Fitting an antibody to a Blastocystis HIT domain protein

How does an antibody grip a surface where oily side chains lie among charges of both signs? Covering hydrophobic groups is favorable, but stripping water from a charge is costly unless something compensates. That is the problem posed by this site on a HIT domain-containing protein from Blastocystis sp. subtype 1.

Target sequence: MMHPGCAVRAMATGESTLFEKIANKSIPSKLLFEDDVCCAFYDVHPCAPVHFLVVPKKCENLTQLRYMRDDQEALVGHLMHVASKLAIREGLGDGYRIVVNDGKDALQSVFHLHIHVIGGKKCGWPPI

Starting antibody Fv: VH: EVQLVESGGGLVKPGGSLRLSCAASGYTISSYEIHWVRQAPGKGLEWIGYILPSSGNTHYNEKFKTRFTISVDKAKNSAYLQMNSLRAEDTAVYYCTRYDSVSFWLSYWGQGTLVTVSS VL: DIQMTQSPSSLSASVGDRVTITCRASEDIYGGLAWYQQKPGKVPKLLIYDADNLQTGVPSRFSGTGSGTDYTLTISSLQPEDVATYFCQQDTKRTYTFGQGTKLEIK

Here is the predicted structure of the unmutated complex.
């Protein structure tokens, strides 16, 4: 039985390559959303009925949330705004959970900032 | 300046087909969703569908899903609405629209192109 | 599908009047609602987004309120240039349904 909670399993180096390829269109994909600076797409191993990622198109050293520069605050705020708008578009108006994994104990395996949006069922508490 | 210009409207007989064009300027079309909306004479607005041009991902109002297809040609910075099996009730002004980055709603509208379906 | 019902279908009011137009969704749309104005012979124009945010360049006499299934557009003091048809639109569940419109005329 998969343990779907807040821990999202990911392929190590392959998923980083996948996110960059999705963002730069090297791999054909069905995007959920796109604008000048970001895109969104469904997780290939969803842990809930709705599970998608919001990512910046360019990494620009934003491999983990901890490395955000002051000049990237507007970008990260925008990613959160997009996540909230897409959650409504996806029918998650009754609630959703947002997860950003940073580092080894969070099981981060793709070093390109990505925001998980997870919903479509009642979430558990505590979160892990 | 973001501009959208529709073309390709005209008179067509019932059962016929027509392809509408939406030429975008002032931005790269692949960056944002393009929606199609129509308005029958003297009637309200009716949402048809949208495309994410970079991926080709589309979403349609179920009413049109079997007869209308939205597509994009990124090289021409243009989107298209292919309409098949046209009926008299498809007579309308057809708009292409794009949302803006602040509101995430439809702020950019073309002037529309009239399609008349008549014997 | 989410259906949007506007009330009234048409109305006539005098310059200076307070005008309200309502939009009711068939289910909760969580504030995902916009109002558009279409003046005669013109293309639609976004007025209010996400229920209560005024679009840039729209006069402050326009305002929006609402939550859940019930939303209202208000014109605090009607002006002659406000003659138009007004539409609501929702954006939840990947549907983008418009209301049927409310035609506003000046006496």

Every structure and outcome here is computed, and none rests on a binding measurement. Numbering is sequential along each chain. Antibody residues carry the label VH or VL, and unlabelled residues are the target's.

The site spans a strand bearing Leu32, Phe33 and Glu34, a helix bearing Val82, Lys85, Ile88 and Arg89, and neighboring loops. Each candidate is made from the best design so far and compared with it.

What happens with phenylalanine in place of both VH Ser31 and VH Tyr32, in CDR-H1?

Result: a large predicted loss. VH Ser31 only grazes the acidic stretch from Glu34 to Asp36, while VH Tyr32 rests against Asp35 and Asp36 and hydrogen-bonds to the latter. Nonpolar rings plausibly suit these carboxylates poorly, but the candidate cannot be placed reliably on the target, so its contacts are unknown.

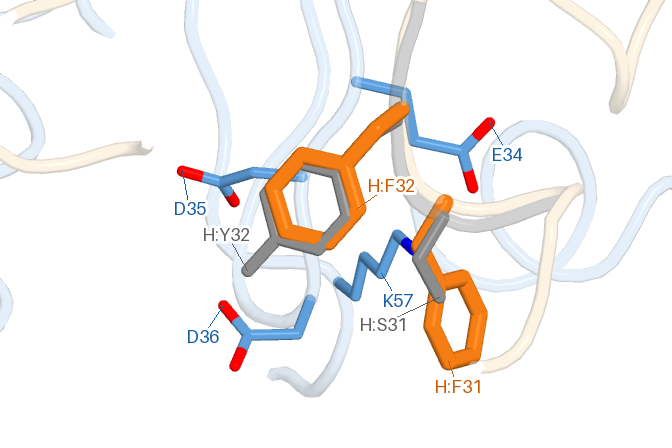
Phenylalanine in place of VH Ser31 and VH Tyr32 near Glu34, Asp35 and Asp36, with old side chains gray, new ones orange and target residues blue. Each close-up shows one of several predicted models, with close polar atoms joined by dashes; the text goes by what most predictions agree on, which may be fewer bonds.

What about valine in place of VH Ser55, in CDR-H2, and tryptophan in place of VH Phe104, in CDR-H3?

Result: this pair scores far below the starting design. VH Ser55 touches Leu31, and VH Phe104 nestles among Phe33, His81, Val82 and Lys85. Tryptophan may be too bulky there, though again no trustworthy binding mode emerges, and either swap could be responsible.

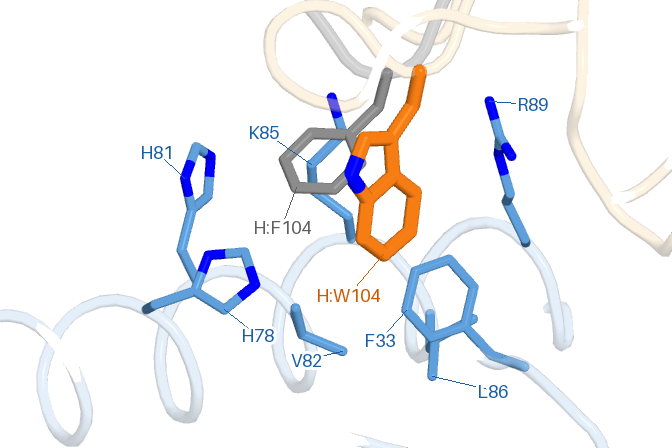
Tryptophan in place of VH Phe104, with Phe33, His81, Val82 and Lys85.

How does the design respond to isoleucine in place of VH Leu52 (CDR-H2), leucine in place of VH Phe104 and alanine in place of VL Tyr96 (CDR-L3)?

Result: predicted binding is about unchanged, and the starting design stays. Both new VH side chains give up Phe33 but keep their other neighbors, and VH Leu104 adds a backbone hydrogen bond with Lys85. VL Ala96 loses the tyrosine's hydrogen bond to Arg89. Elsewhere, VL Arg94 gains a bond to Tyr42 and VL Asp50 loses its salt bridge with Lys85, so gains and losses may cancel.

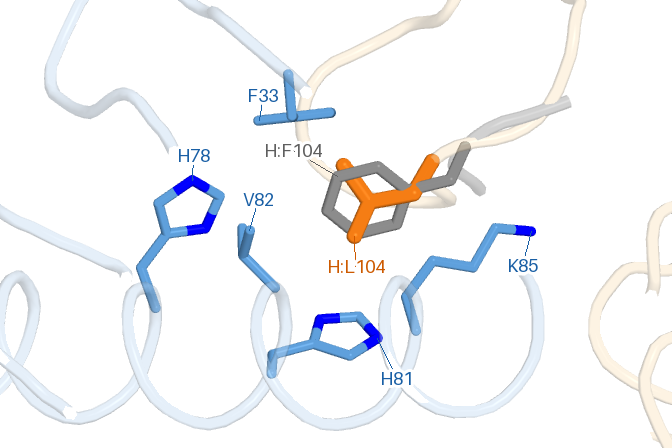
Leucine in place of VH Phe104, with Phe33, His81, Val82 and Lys85.

What does isoleucine in place of VH Leu52 do alone?

Result: it is predicted to strengthen binding, and becomes the best design so far. Leucine lies against Leu31, Leu32 and Phe33, whereas isoleucine keeps the leucines and lets go of Phe33, so the contacts do not explain the gain. Branching closer to the backbone may help set the loop's shape.

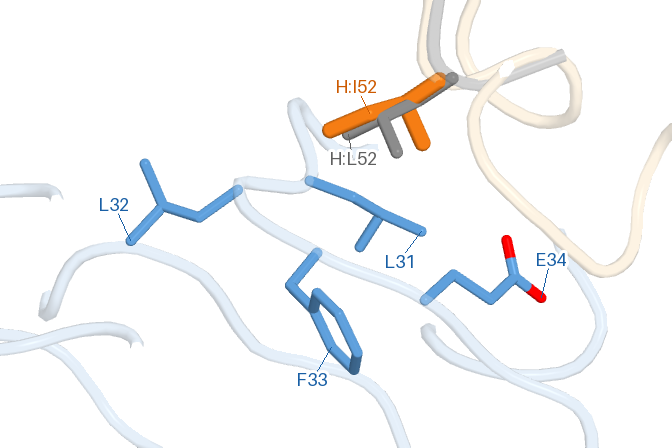
Isoleucine in place of VH Leu52, beside Leu31, Leu32, Phe33 and Glu34.

How does phenylalanine in place of VH Tyr50, in CDR-H2, fare?

Result: it is a poorer predicted binder. In the best design so far, VH Tyr50 hydrogen-bonds to Arg89, while phenylalanine finds no lasting contact. The swap removes only a hydroxyl, which suggests that this group ties the ring to the target.

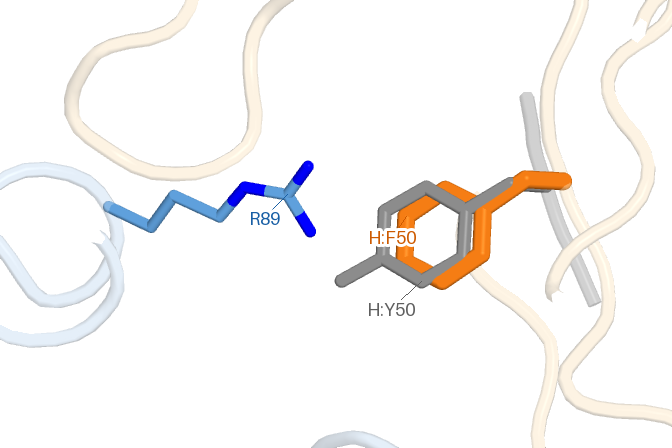
Phenylalanine in place of VH Tyr50, with Arg89.

What follows from glutamate in place of both VL Asp91 and VL Tyr96, in CDR-L3?

Result: the pair is predicted to destabilize the complex. VL Asp91 forms a salt bridge with Lys85, but the longer glutamate merely brushes Arg89. VL Glu96 does not replace the tyrosine's hydrogen bond to Arg89, and a backbone bond between VL Lys93 and Ile88 also disappears. Acids near a basic helix probably help only if their geometry lets them pair.

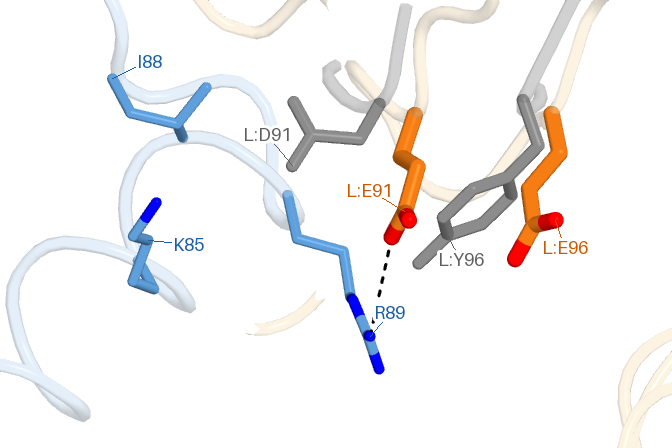
Glutamate in place of VL Asp91 and VL Tyr96, near Lys85, Ile88 and Arg89.

What of aspartate in place of VH Asn57, in CDR-H2, with phenylalanine in place of VH Tyr99, in CDR-H3?

Result: a predicted gain, and both swaps are carried forward. VH Asp57 preserves asparagine's hydrogen bond to the Leu31 backbone and now lies against Lys30, forming a salt bridge. VH Phe99 stays on Phe33 but gives up a hydrogen bond to Arg89, while VH Ser54 gains one to Lys25. The new charge pair is an appealing explanation, though neither swap is tested alone.

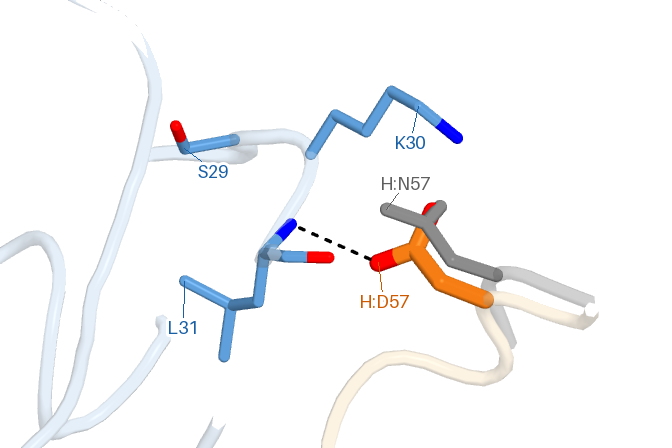
Aspartate in place of VH Asn57, beside Ser29, Lys30 and Leu31.

What comes of threonine in place of VH Ser54 (CDR-H2), proline in place of VH Phe99 and histidine in place of VL Tyr30 (CDR-L1)?

Result: the candidate is predicted to weaken binding greatly. VH Thr54 retains the hydrogen bond to Glu34 but not the one to Lys25. VL His30 trades contact with Ile88 and a hydrogen bond to Asp94 for a bond to the Gly93 backbone. VH Pro99 leaves Phe33, and Arg89 loses its links to VH Glu33 and VH Tyr50. Proline may distort CDR-H3, but it cannot be singled out.

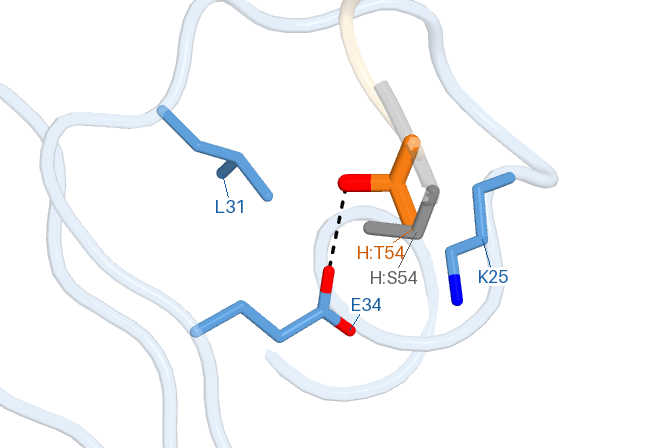
Threonine in place of VH Ser54, with Lys25, Leu31 and Glu34.

How about arginine in place of VH Ser30 (CDR-H1), serine in place of VH Asp57 and leucine in place of VH Phe99?

Result: this scores below the best design so far. VH Ser30 skims Glu34, and arginine finds no stable partner despite the nearby acids. VH Ser57 keeps the bond to the Leu31 backbone but cannot form a salt bridge with Lys30. VH Leu99 hardly reaches Phe33, and VL Asp91 loses its pairing with Lys85. Any of these could contribute.

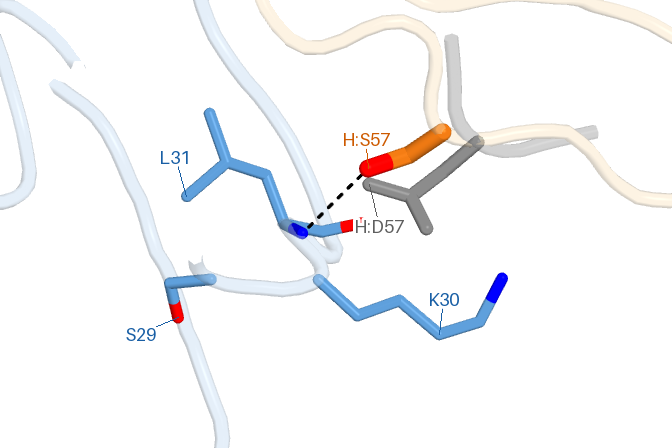
Serine in place of VH Asp57, beside Ser29, Lys30 and Leu31.

What happens with tyrosine in place of VH Ser31, glutamate in place of VL Asp91 and tryptophan in place of VL Tyr96?

Result: a predicted loss. VH Tyr31 settles against Asp36, which serine only grazes. VL Glu91 holds the Lys85 salt bridge this time and also touches Ile88. VL Trp96 leans on Arg89 without tyrosine's hydrogen bond, and bonds from VH Tyr50 to Arg89 and from VH Ser101 to Asp35 vanish. The extra bulk apparently fails to repay the lost polar contacts.

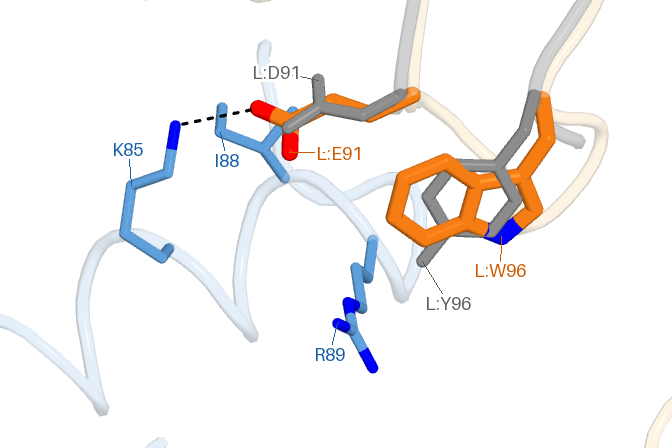
Glutamate in place of VL Asp91 and tryptophan in place of VL Tyr96, near Lys85, Ile88 and Arg89.

What about leucine in place of VH Phe104, serine in place of VL Gly32 (CDR-L1) and valine in place of VL Asp91?

Result: together they are predicted to stabilize the complex, and all are carried forward. VH Leu104 covers Phe33, Val82 and Lys85 just as the ring does. VL Ser32 lightly touches Ile88, where glycine has no regular contact. VL Val91 gives up the Lys85 salt bridge and rests against Arg89.

Elsewhere, VH Ser31 and VH Glu33 gain backbone-to-backbone hydrogen bonds with Asp36 and Glu34 respectively, while bonds to Lys25 and Asp35 lapse. Shedding a partly buried charge may help, as may the backbone pairing, but no single swap can take the credit.

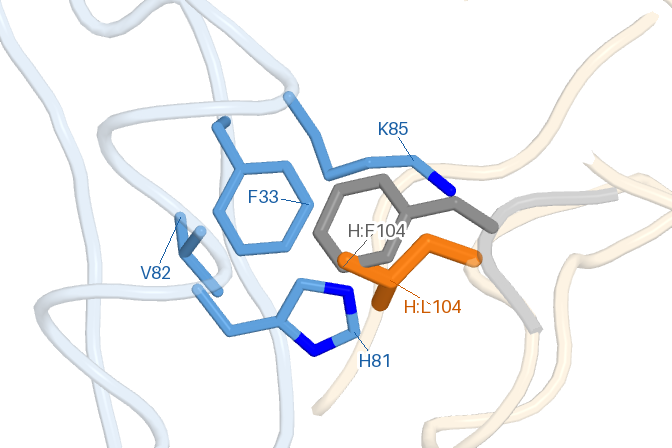
Leucine in place of VH Phe104, with Phe33, His81, Val82 and Lys85.

What does proline in place of VH Ser101, in CDR-H3, do?

Result: the candidate scores about level with the best design so far and is not kept. Serine and proline alike only skim His78, so this position seems to contribute little here and to tolerate a stiffer backbone.

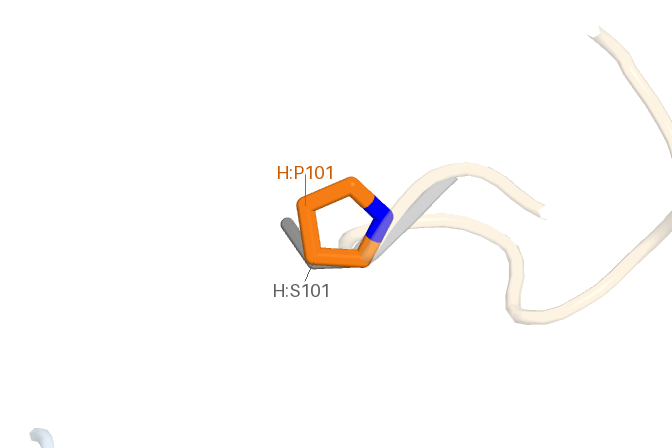
Proline in place of VH Ser101, with no target residue near enough to be drawn.

How do threonine in place of VH Ile52 and lysine in place of VH Ser54 fare?

Result: they are predicted to weaken binding. VH Thr52 touches Leu31, Phe33 and Glu34, as isoleucine now does, but offers less hydrophobic surface. VH Ser54 lies against Phe19 and hydrogen-bonds to Glu34. Lysine turns to Asn24 instead and bonds with Glu34 through backbone, without a salt bridge. VH Thr58 and VH His59 also lose hold of Lys30, suggesting that the loop shifts.

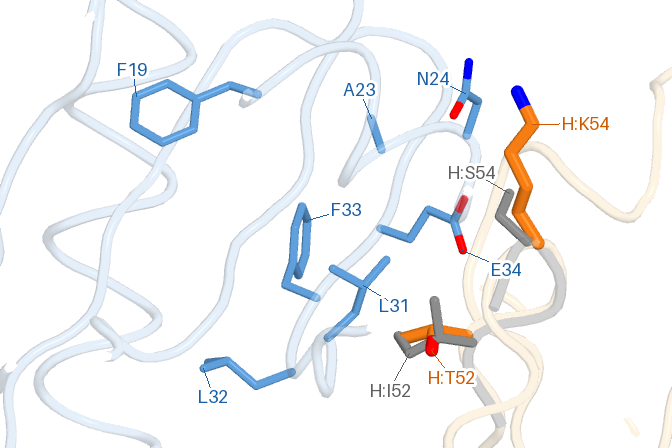
Threonine in place of VH Ile52 and lysine in place of VH Ser54, with Phe19, Asn24, Leu31, Phe33 and Glu34.

What about phenylalanine in place of VH His59, in CDR-H2?

Result: predicted binding hardly moves, and histidine stays. It lies against Lys30 and Leu32 and hydrogen-bonds to the Leu31 backbone. Phenylalanine forfeits that bond but extends its packing to Leu31 and Tyr42, apparently an even trade.

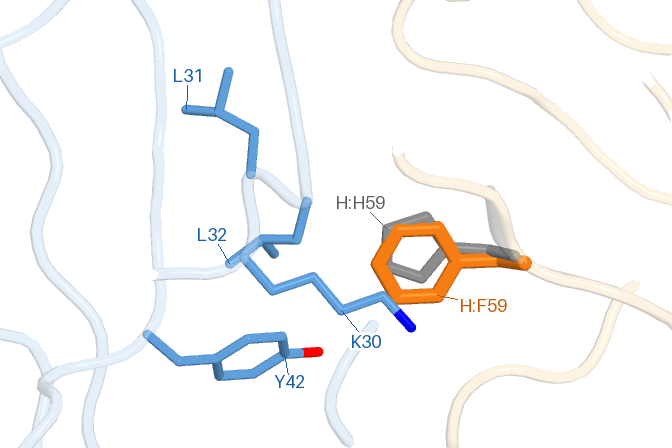
Phenylalanine in place of VH His59, with Lys30, Leu31, Leu32 and Tyr42.

What follows from isoleucine in place of VH Tyr50?

Result: the candidate is a poorer predicted binder. Tyrosine now sits against Leu32 and hydrogen-bonds to its backbone. The shorter isoleucine makes no persistent contact, and the backbone bond between VH Glu33 and Glu34 goes too. Together with the phenylalanine swap, this suggests a need for a long side chain with a polar tip.

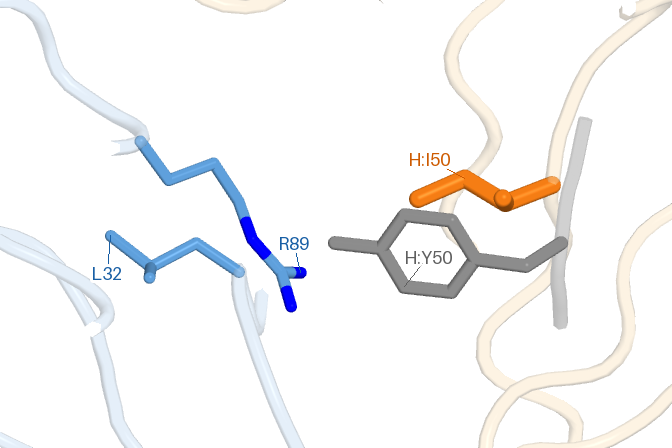
Isoleucine in place of VH Tyr50, with Leu32 and Arg89.

What happens with alanine in place of both VH Phe99 and VL Thr92, the latter in CDR-L3?

Result: a large predicted loss. VH Phe99 lies against Phe33 and Asp35, and alanine holds neither. At VL position 92, both side chains only brush Ile88 and Arg89. VH Glu33 again loses its backbone bond with Glu34. The missing ring is the likelier cause, though the swaps are not separated.

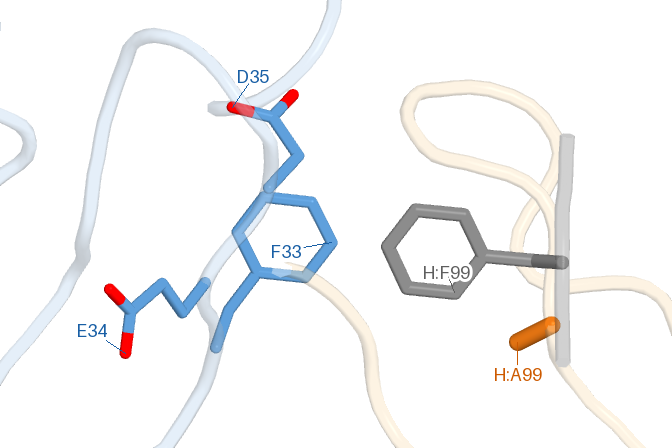
Alanine in place of VH Phe99, with Phe33, Glu34 and Asp35.

The best design overall carries VH Ile52, VH Asp57, VH Phe99, VH Leu104, VL Ser32 and VL Val91. It is a far better predicted binder than the start, and its interface is modelled with confidence.

Final design: VH: EVQLVESGGGLVKPGGSLRLSCAASGYTISSYEIHWVRQAPGKGLEWIGYIIPSSGDTHYNEKFKTRFTISVDKAKNSAYLQMNSLRAEDTAVYYCTRFDSVSLWLSYWGQGTLVTVSS VL: DIQMTQSPSSLSASVGDRVTITCRASEDIYGSLAWYQQKPGKVPKLLIYDADNLQTGVPSRFSGTGSGTDYTLTISSLQPEDVATYFCQQVTKRTYTFGQGTKLEIK

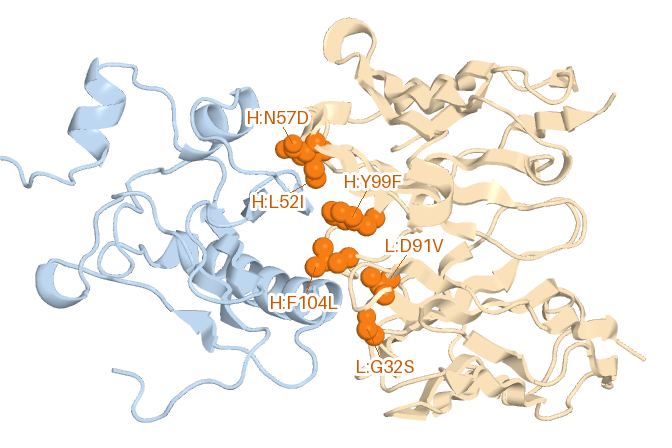
The whole final complex, with the target pale blue, the antibody pale orange and side chains that differ from the start as orange spheres.

So what does this target want? The predictions favor hydrophobic cover around Phe33: isoleucine at VH 52, an aromatic ring at VH 99, and leucine or phenylalanine at VH 104. They favor tyrosine at VH 50, whose hydroxyl can reach Arg89 or the Leu32 backbone. Valine at VL 91 suits Arg89, at least alongside its companion swaps.

Around this center, the favored design pairs VH Asp57 with Lys25, VL Asp50 with Lys85 and VL Arg94 with Glu90. VH Tyr32, VH Ser54 and VL Tyr30 supply hydroxyls for Asp36, Glu34 and Asp94, while VL Lys93 and VL Arg94 hold the Arg89 backbone. VH 59 and VH 101 allow some freedom.

The predictions argue most directly against a nonpolar side chain at VH 50. With less certainty, since these swaps come in combinations, they also disfavor losing the ring at VH 99, tryptophan at VH 104, phenylalanines facing the acidic loop, and added charges that find no partner.